The target was dihydrodipicolinate reductase from Roseobacteraceae.

Target sequence: MRLCRALMPLVLLLCGPVSAQTQLSPEEFMDHAAGRTLTFESLGTGRLVGIEEFLSRQRTVWARSDGSCTYGEVTLTDSQVCFRYEDQWGVNHCWTPYEVDGTIIVVSPGGSRQRVSRITDQPVACYDPPMS

Starting nanobody, numbered sequentially along the chain: EVKLVESGGGLVQPGGSLRLSCAASGGIGRIVLMGWYRQTPGKQRDLVADILSSGNIAYGDSVKGRFTISRDNTKNTVYLQMNSLKPEDTAVYYCARIDRVPYGRFYRPYSYWGQGTQVTVSS

Predicted complex (target, then binder):
């Protein structure tokens, strides 16, 4: 619901819509994610970014749009959920999670935003299994 | 039939050490992750350590620097070296494994648990 004040005799101000946004703790995000598979889409374009299966609160399988998969490690800070992947081990991808109108949004320090468009119990599909 | 056999638990004094082992056998897939979880009464199982088939390792925060996981791939066996043990480490320790089982051109992960081994650190 948009917040607007009633118009008064001085009808000089109209309020626009205000979207509610609640920051999730990293632990709250993991309560939604653990044991499940989350689809991430770019917030602005709706394009698929990837599909992340949470094998546990610490381990994931990240499936990319080209069908390739990698294993991930999850670590939590006070405010962020961070992911490191075996094929890019030197890079730590950290996200601040939010809930907006019943949808989970994640925001990077650089301002990139992704939406969790689907949550399922189905494992990710990989073209080939990760090598042992 | 999937089997996980833990051994090496027991009683130890604070500051002491124990080494757990877990031998995996059976199953129709490939083992892609083995590890250890622990549980105290009334709580959920918490990660102690795991190791991926690639060799990548993760530890629970409370055990980093004190515990070391290792694996012998030829025997499908994982080991947990537990040093500088504290009374807070008292728990049932469960070996865990994740197998990847073929499903068409894809795979499905399945988790399996051992029977558990008691570790008691007396204060």

Every structure and every effect on binding described here came from computation rather than experiment.

The first candidate put leucine in place of Arg105 and valine in place of Phe106 in the binder's CDR3. Arg105 had hydrogen-bonded to the target's Tyr127, and Phe106 had lain against its Ala125, Cys126 and Tyr127. Affinity was estimated to be close to that of the starting design, which remained the template for further replacements. Leu105 found no steady partner, the smaller Val106 kept only Cys126 and Tyr127, and packing against target Pro129 and Pro130 disappeared. These losses did not explain the level result.

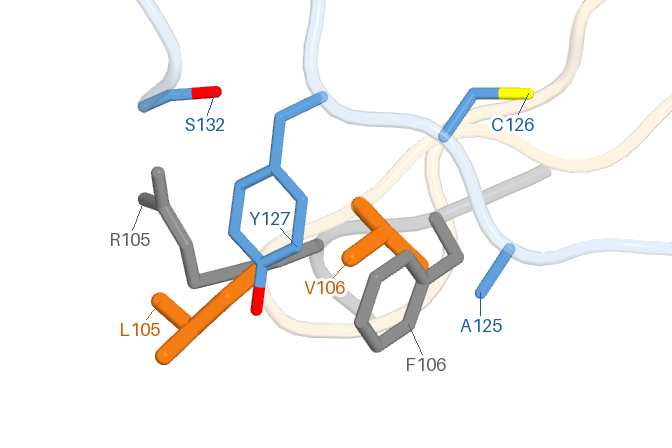
Valine in place of Phe106 and leucine in place of Arg105 near target Ala125, Cys126 and Tyr127, with old side chains gray, new ones orange and target residues blue. Only one of the repeated predictions is pictured each time, with dashes for its possible hydrogen bonds; some don't hold up in repeat predictions, and the text doesn't count them.

Next came valine in place of Leu52 and methionine in place of Phe106. Leu52, in CDR2, had touched the target's Arg59, Tyr71 and Glu86, while Phe106 had covered its loop from Ala125 to Tyr127. The complex was predicted to bind less tightly than with the template. No reliable pose emerged, and the effects of the two replacements could not be separated.

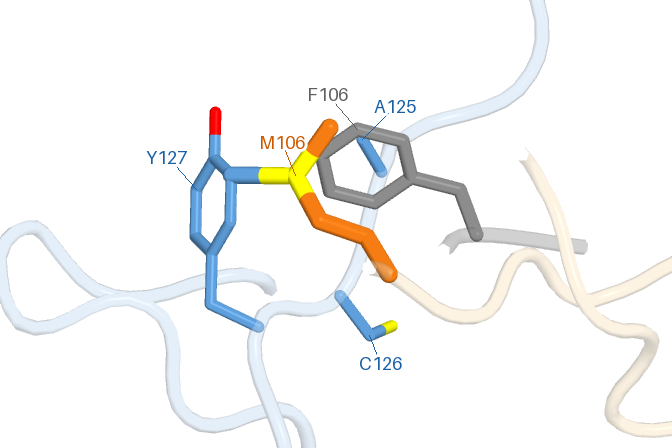
Methionine in place of Phe106, with target Ala125, Cys126 and Tyr127.

Another candidate carried arginine in place of Ala58 and isoleucine in place of Arg105. Ala58, in CDR2, had only grazed the target's Arg59 and Glu73, and Arg105 had bonded to its Tyr127. Binding was expected to stay level, and the template was kept. Arg58 formed a salt bridge with Glu73 and a hydrogen bond to the backbone of target Val74, whereas Ile105 scarcely reached Tyr127. A gain at one site may have offset a loss at the other.

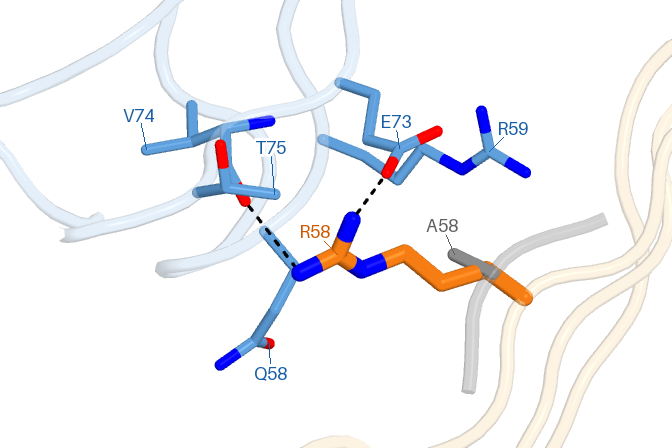
Arginine in place of Ala58, with target Arg59, Glu73 and Val74.

Asparagine in place of Ser54 was paired with tyrosine in place of Pro109. Ser54, in CDR2, had hydrogen-bonded to the target's Glu86, and Pro109, in CDR3, had rested on its Leu55 and Pro123. The prediction was a probable impairment. The binder could not be placed with confidence, so no contacts were available to explain it.

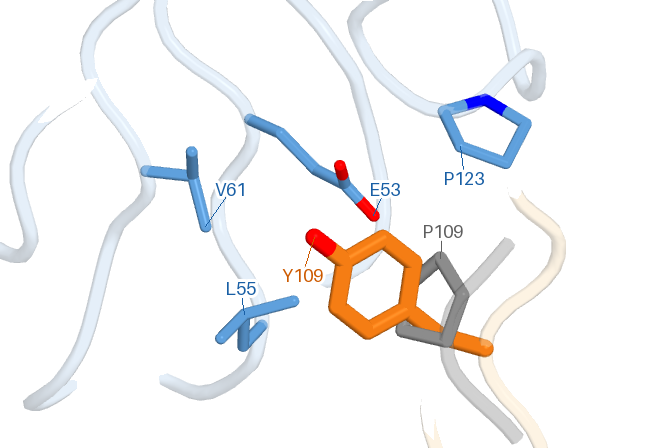
Tyrosine in place of Pro109, overlaid on the earlier pose near target Leu55, Val61 and Pro123.

Leucine in place of Arg105 was then combined with tyrosine in place of Arg108. Arg105 had bonded to the target's Tyr127, while Arg108 had merely brushed its Pro123. Modelling suggested that binding would probably be improved, and this candidate became the template. Leu105 packed against Tyr127 and made a backbone-to-backbone hydrogen bond with target Asp128, and Tyr108 settled on target Ala125. The binder's Arg100 also gained a salt bridge to Asp128. Uncharged side chains plausibly suited this largely nonpolar loop, although neither replacement could be credited alone.

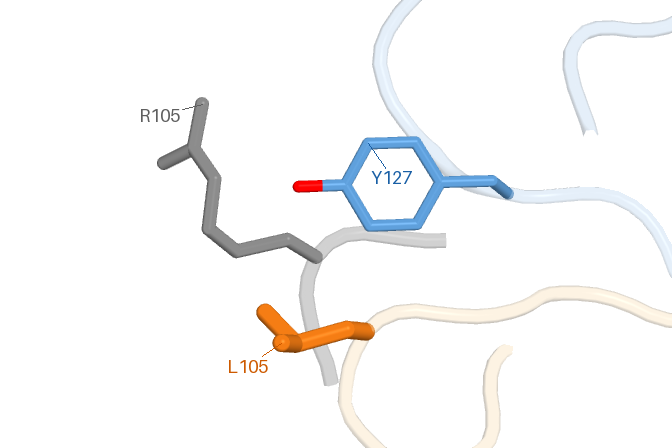
Leucine in place of Arg105 beside target Tyr127, with the earlier binder overlaid on the new pose.

The following candidate had asparagine in place of Ala58 and arginine in place of Tyr108. Ala58 had sat at the edge of the target's Gln58, Arg59 and Glu73, and Tyr108 had leaned on its Ala125. Affinity was estimated to be far lower than the template's. Asn58 packed against Glu73 and Arg108 still met Ala125, so the contacts offered little explanation for so large a drop.

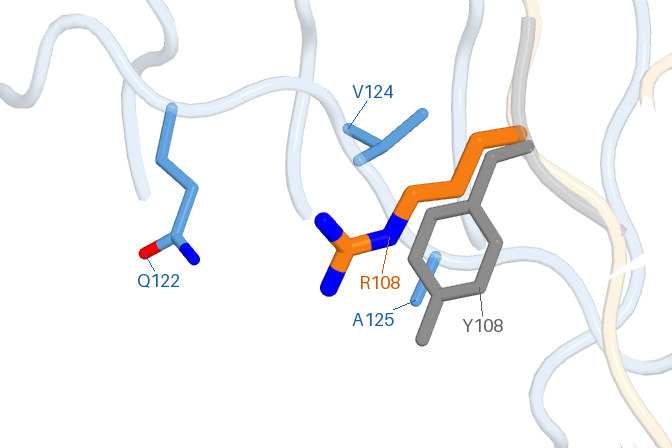
Arginine in place of Tyr108, with target Gln122, Val124 and Ala125.

Isoleucine in place of Ala58 was tried alone, where the alanine had hardly reached the target's Gln58, Arg59 and Glu73. The complex was predicted to bind more tightly, and the replacement entered the template. Ile58 packed against all of those residues, and the binder's Leu105 gained contact with target Pro130. The larger, branched side chain probably filled space beside the nonpolar stems of these polar target residues.

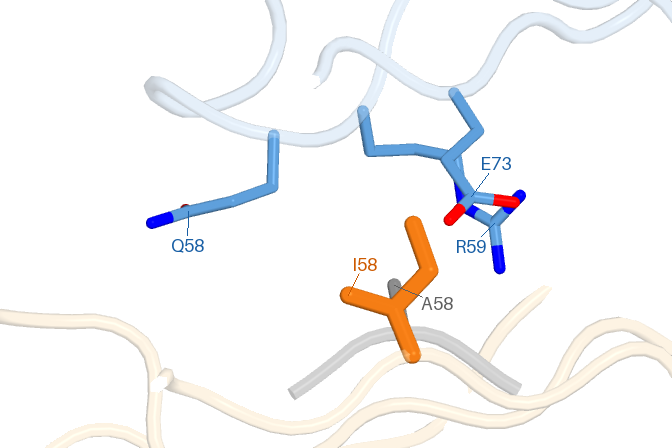
Isoleucine in place of Ala58, with target Gln58, Arg59 and Glu73.

Phenylalanine in place of Leu52 changed a side chain nestled among the target's Arg59, Tyr71 and Glu86. Binding was expected to decrease sharply relative to the template. The modelled complex had no dependable arrangement. A rigid ring may have been too bulky for the site, but there were no contacts to confirm this.

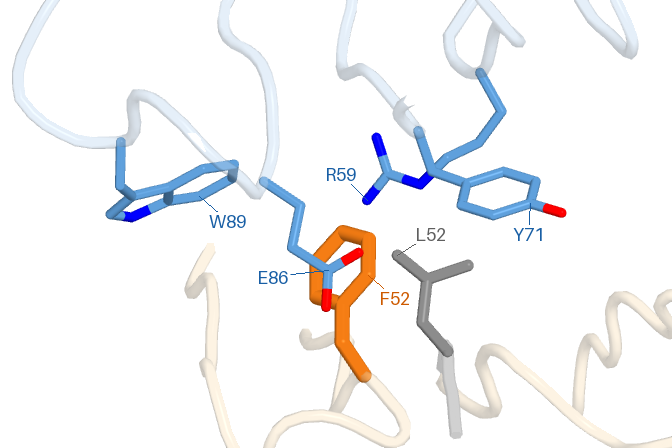
Phenylalanine in place of Leu52, with target Arg59, Tyr71, Glu86 and Trp89.

Tyrosine in place of Pro109 returned as a single replacement. In the current template, the proline had touched the target's Val61 and Val124. A large improvement was predicted, and the candidate became the template. Tyr109 kept Val61 and reached target Tyr71, both packing against it and hydrogen-bonding to it, while the binder's Asp50 and Asn56 engaged target Arg59 more fully. The ring probably covered a hydrophobic patch that proline could not span. Its earlier showing alongside Asn54 may have reflected that partner or the older template.

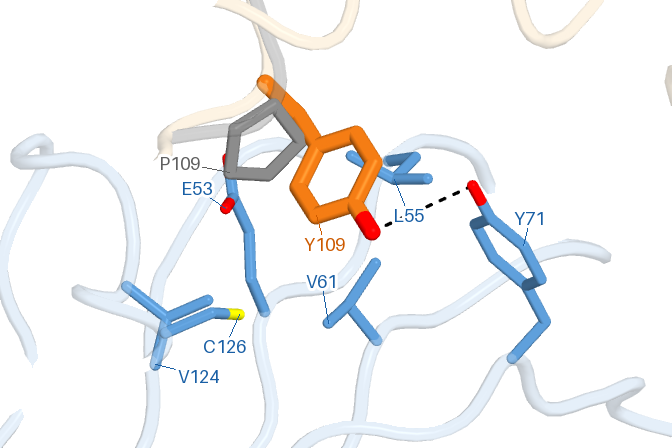
Tyrosine in place of Pro109, with target Leu55, Val61, Tyr71 and Val124.

Arginine in place of Ser54 came with valine in place of Tyr108. Ser54 had bonded to the target's Glu86, and Tyr108 had stretched along its Pro123, Val124 and Ala125. By the calculation, binding would probably be severely compromised. Arg54 made a salt bridge with Glu86, while Val108 lost Val124. Reduced coverage of the loop or the cost of accommodating arginine could have been responsible; a new salt bridge was no guarantee of a gain.

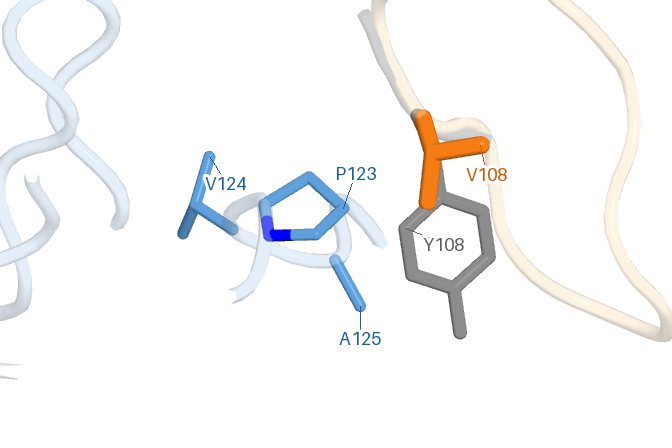
Valine in place of Tyr108, with target Pro123, Val124 and Ala125.

The next candidate put asparagine in place of Tyr107. The tyrosine had packed against the target's Cys126 and Asp128, with a hydrogen bond joining its backbone to that of Cys126. Estimated affinity was lower than the template's. Asn107 preserved the backbone bond and added a hydrogen bond to Asp128, but gave up the packing. The ring's broad surface was apparently worth more than the extra polar contact.

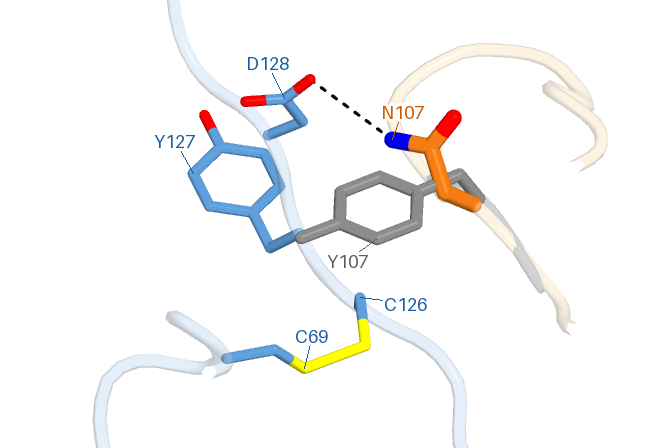
Asparagine in place of Tyr107, with target Cys69, Cys126, Tyr127 and Asp128.

Glycine in place of Leu52 removed a side chain that had rested against the target's Arg59 and Tyr71. The complex was computed to bind far less tightly. Gly52 made only glancing contact with Tyr71, the binder's Asn56 lost its hydrogen bonds to Arg59, and Asp50 lost its packing there. Leucine therefore seemed both to fill space and to support the polar network around that arginine.

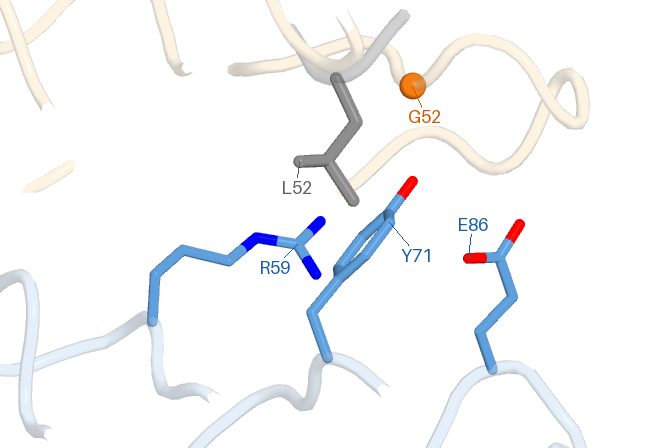
Glycine in place of Leu52, with target Arg59, Tyr71 and Glu86.

Phenylalanine in place of Leu105 was joined by serine in place of Phe106. Leu105 had touched the target's Tyr127 and Pro130 and bonded to its Asp128 backbone, while Phe106 had spanned Ala125 to Tyr127. Binding was expected to fall steeply. Both new residues only skimmed the loop, and the backbone bond was gone. This stretch of CDR3 had probably lost its close fit, through either replacement or both.

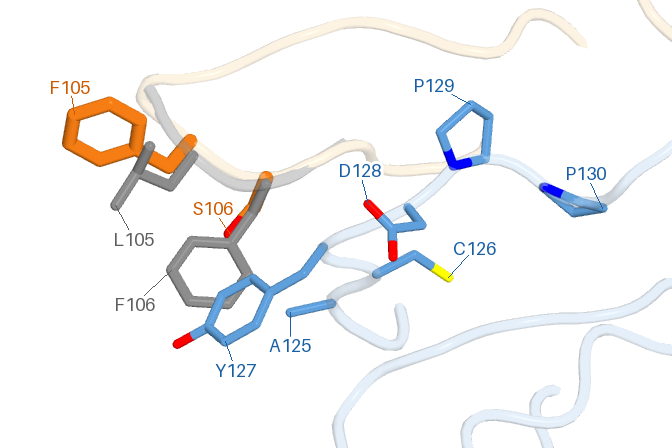
Phenylalanine in place of Leu105 and serine in place of Phe106, along target Ala125 to Pro130.

Phenylalanine was then put in place of both Tyr109 and Tyr110. Tyr109 had packed against the target's Val61 and Tyr71 and hydrogen-bonded to the latter, whereas Tyr110 had only grazed its Pro123. The prediction was a probable wash, leaving the template unchanged. Phe109 lost the hydrogen bond but kept the packing and added target Leu55, and Phe110 had no lasting contact. Neither hydroxyl appeared essential.

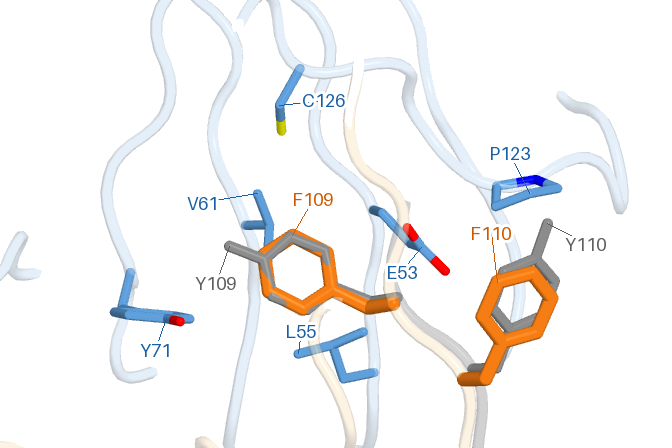
Phenylalanine in place of Tyr109 and Tyr110, with target Leu55, Val61, Tyr71 and Pro123.

Asparagine in place of Asp50 accompanied leucine in place of Tyr109. Asp50, in CDR2, had formed a salt bridge with the target's Arg59, and Tyr109 had engaged its Val61 and Tyr71. The model indicated that binding would probably be compromised. Neutral Asn50 scarcely met Arg59, while Leu109 retained the packing without the hydrogen bond. The lost charge pair was a likely cause, though the missing ring could also have mattered.

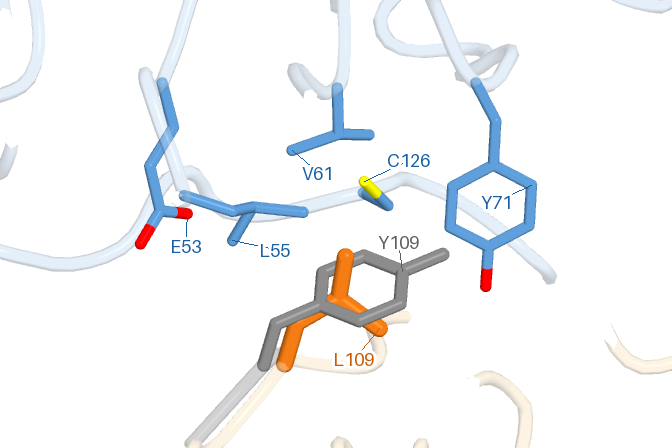
Leucine in place of Tyr109, with target Leu55, Val61 and Tyr71.

Threonine in place of Ser54 added a methyl group to the residue that had hydrogen-bonded to the target's Glu86. Affinity was estimated to be near that of the template, which was retained. Thr54 kept the bond and also packed against Glu86, suggesting that a small hydroxyl-bearing side chain was sufficient here.

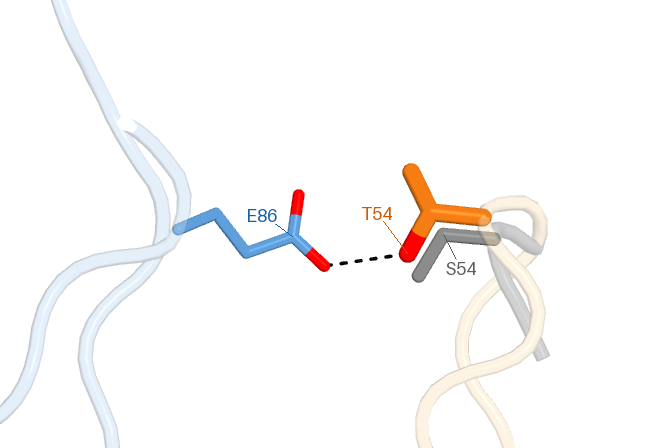
Threonine in place of Ser54, with target Glu86.

Phenylalanine in place of Tyr109 was also examined alone, where tyrosine had contacted the target's Val61 and Tyr71. The complex was predicted to bind about as tightly as before, and the template kept its tyrosine. Phe109 again packed against target Leu55, Val61 and Tyr71 without a hydrogen bond. This pointed to the aromatic ring as the main source of the advantage over proline.

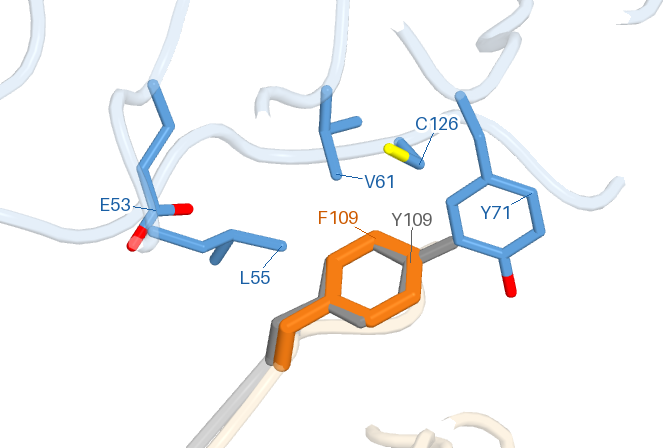
Phenylalanine in place of Tyr109, with target Leu55, Val61 and Tyr71.

Aspartate in place of Asn56 introduced a charge in CDR2, where asparagine had hydrogen-bonded to the target's Arg59 and leaned on its Trp89. Binding was expected to decrease greatly. Asp56 gained a salt bridge with Arg59, but lost the Trp89 contact and lay close to the negatively charged target Glu73. Repulsion and lost packing probably outweighed the new attraction.

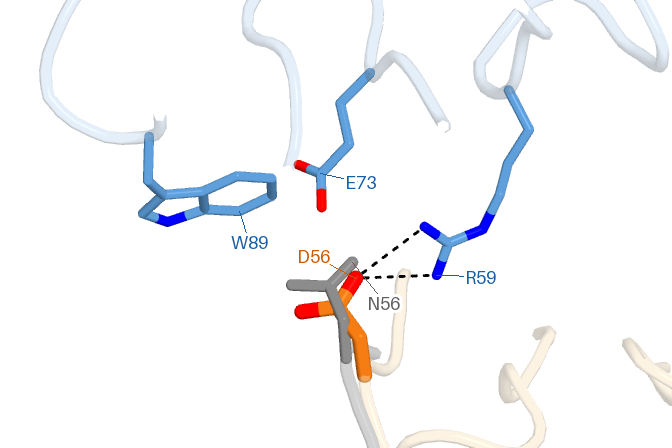
Aspartate in place of Asn56, with target Arg59, Glu73 and Trp89.

The best design overall carried isoleucine in place of Ala58, leucine in place of Arg105, and tyrosine in place of both Arg108 and Pro109. Its interface was modelled with confidence, and its predicted binding was far better than that of the starting nanobody.

Final sequence: EVKLVESGGGLVQPGGSLRLSCAASGGIGRIVLMGWYRQTPGKQRDLVADILSSGNIIYGDSVKGRFTISRDNTKNTVYLQMNSLKPEDTAVYYCARIDRVPYGLFYYYYSYWGQGTQVTVSS

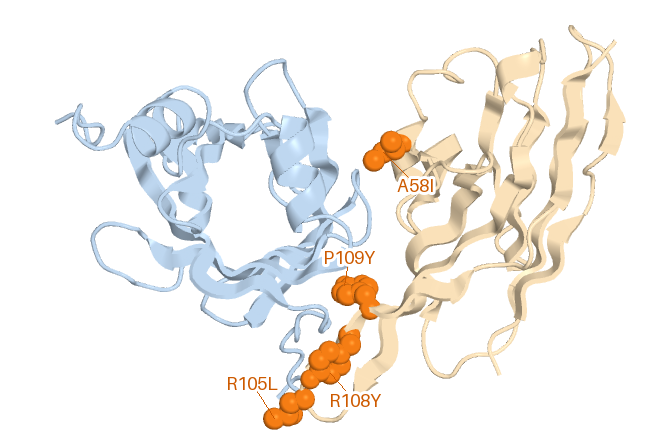
The whole final complex, with the target pale blue, the binder pale orange and the side chains that differ from the start as orange spheres.

Taken together, the predictions favored a CDR2 that surrounded the target's Arg59 with an acidic Asp50, a neutral Asn56 and medium-sized aliphatic side chains at 52 and 58. Serine or threonine at binder position 54 served to reach target Glu86. In CDR3, they favored an aromatic ring at 109 against target Val61 and Tyr71. They also favored leucine at 105 and aromatic residues at 106 to 108 along the target loop from Pro123 to Pro130, supported by backbone hydrogen bonds and the salt bridge from binder Arg100 to target Asp128.

The predictions argued against glycine or phenylalanine at binder position 52, a negative charge at 56, and trading the ring at 107 for a small polar group. Less certainly, because the replacements came in pairs, they also discouraged neutralizing Asp50, putting asparagine or arginine at 54 or serine at 106, and giving up Tyr108. Well-fitted packing generally fared better on this target than added salt bridges.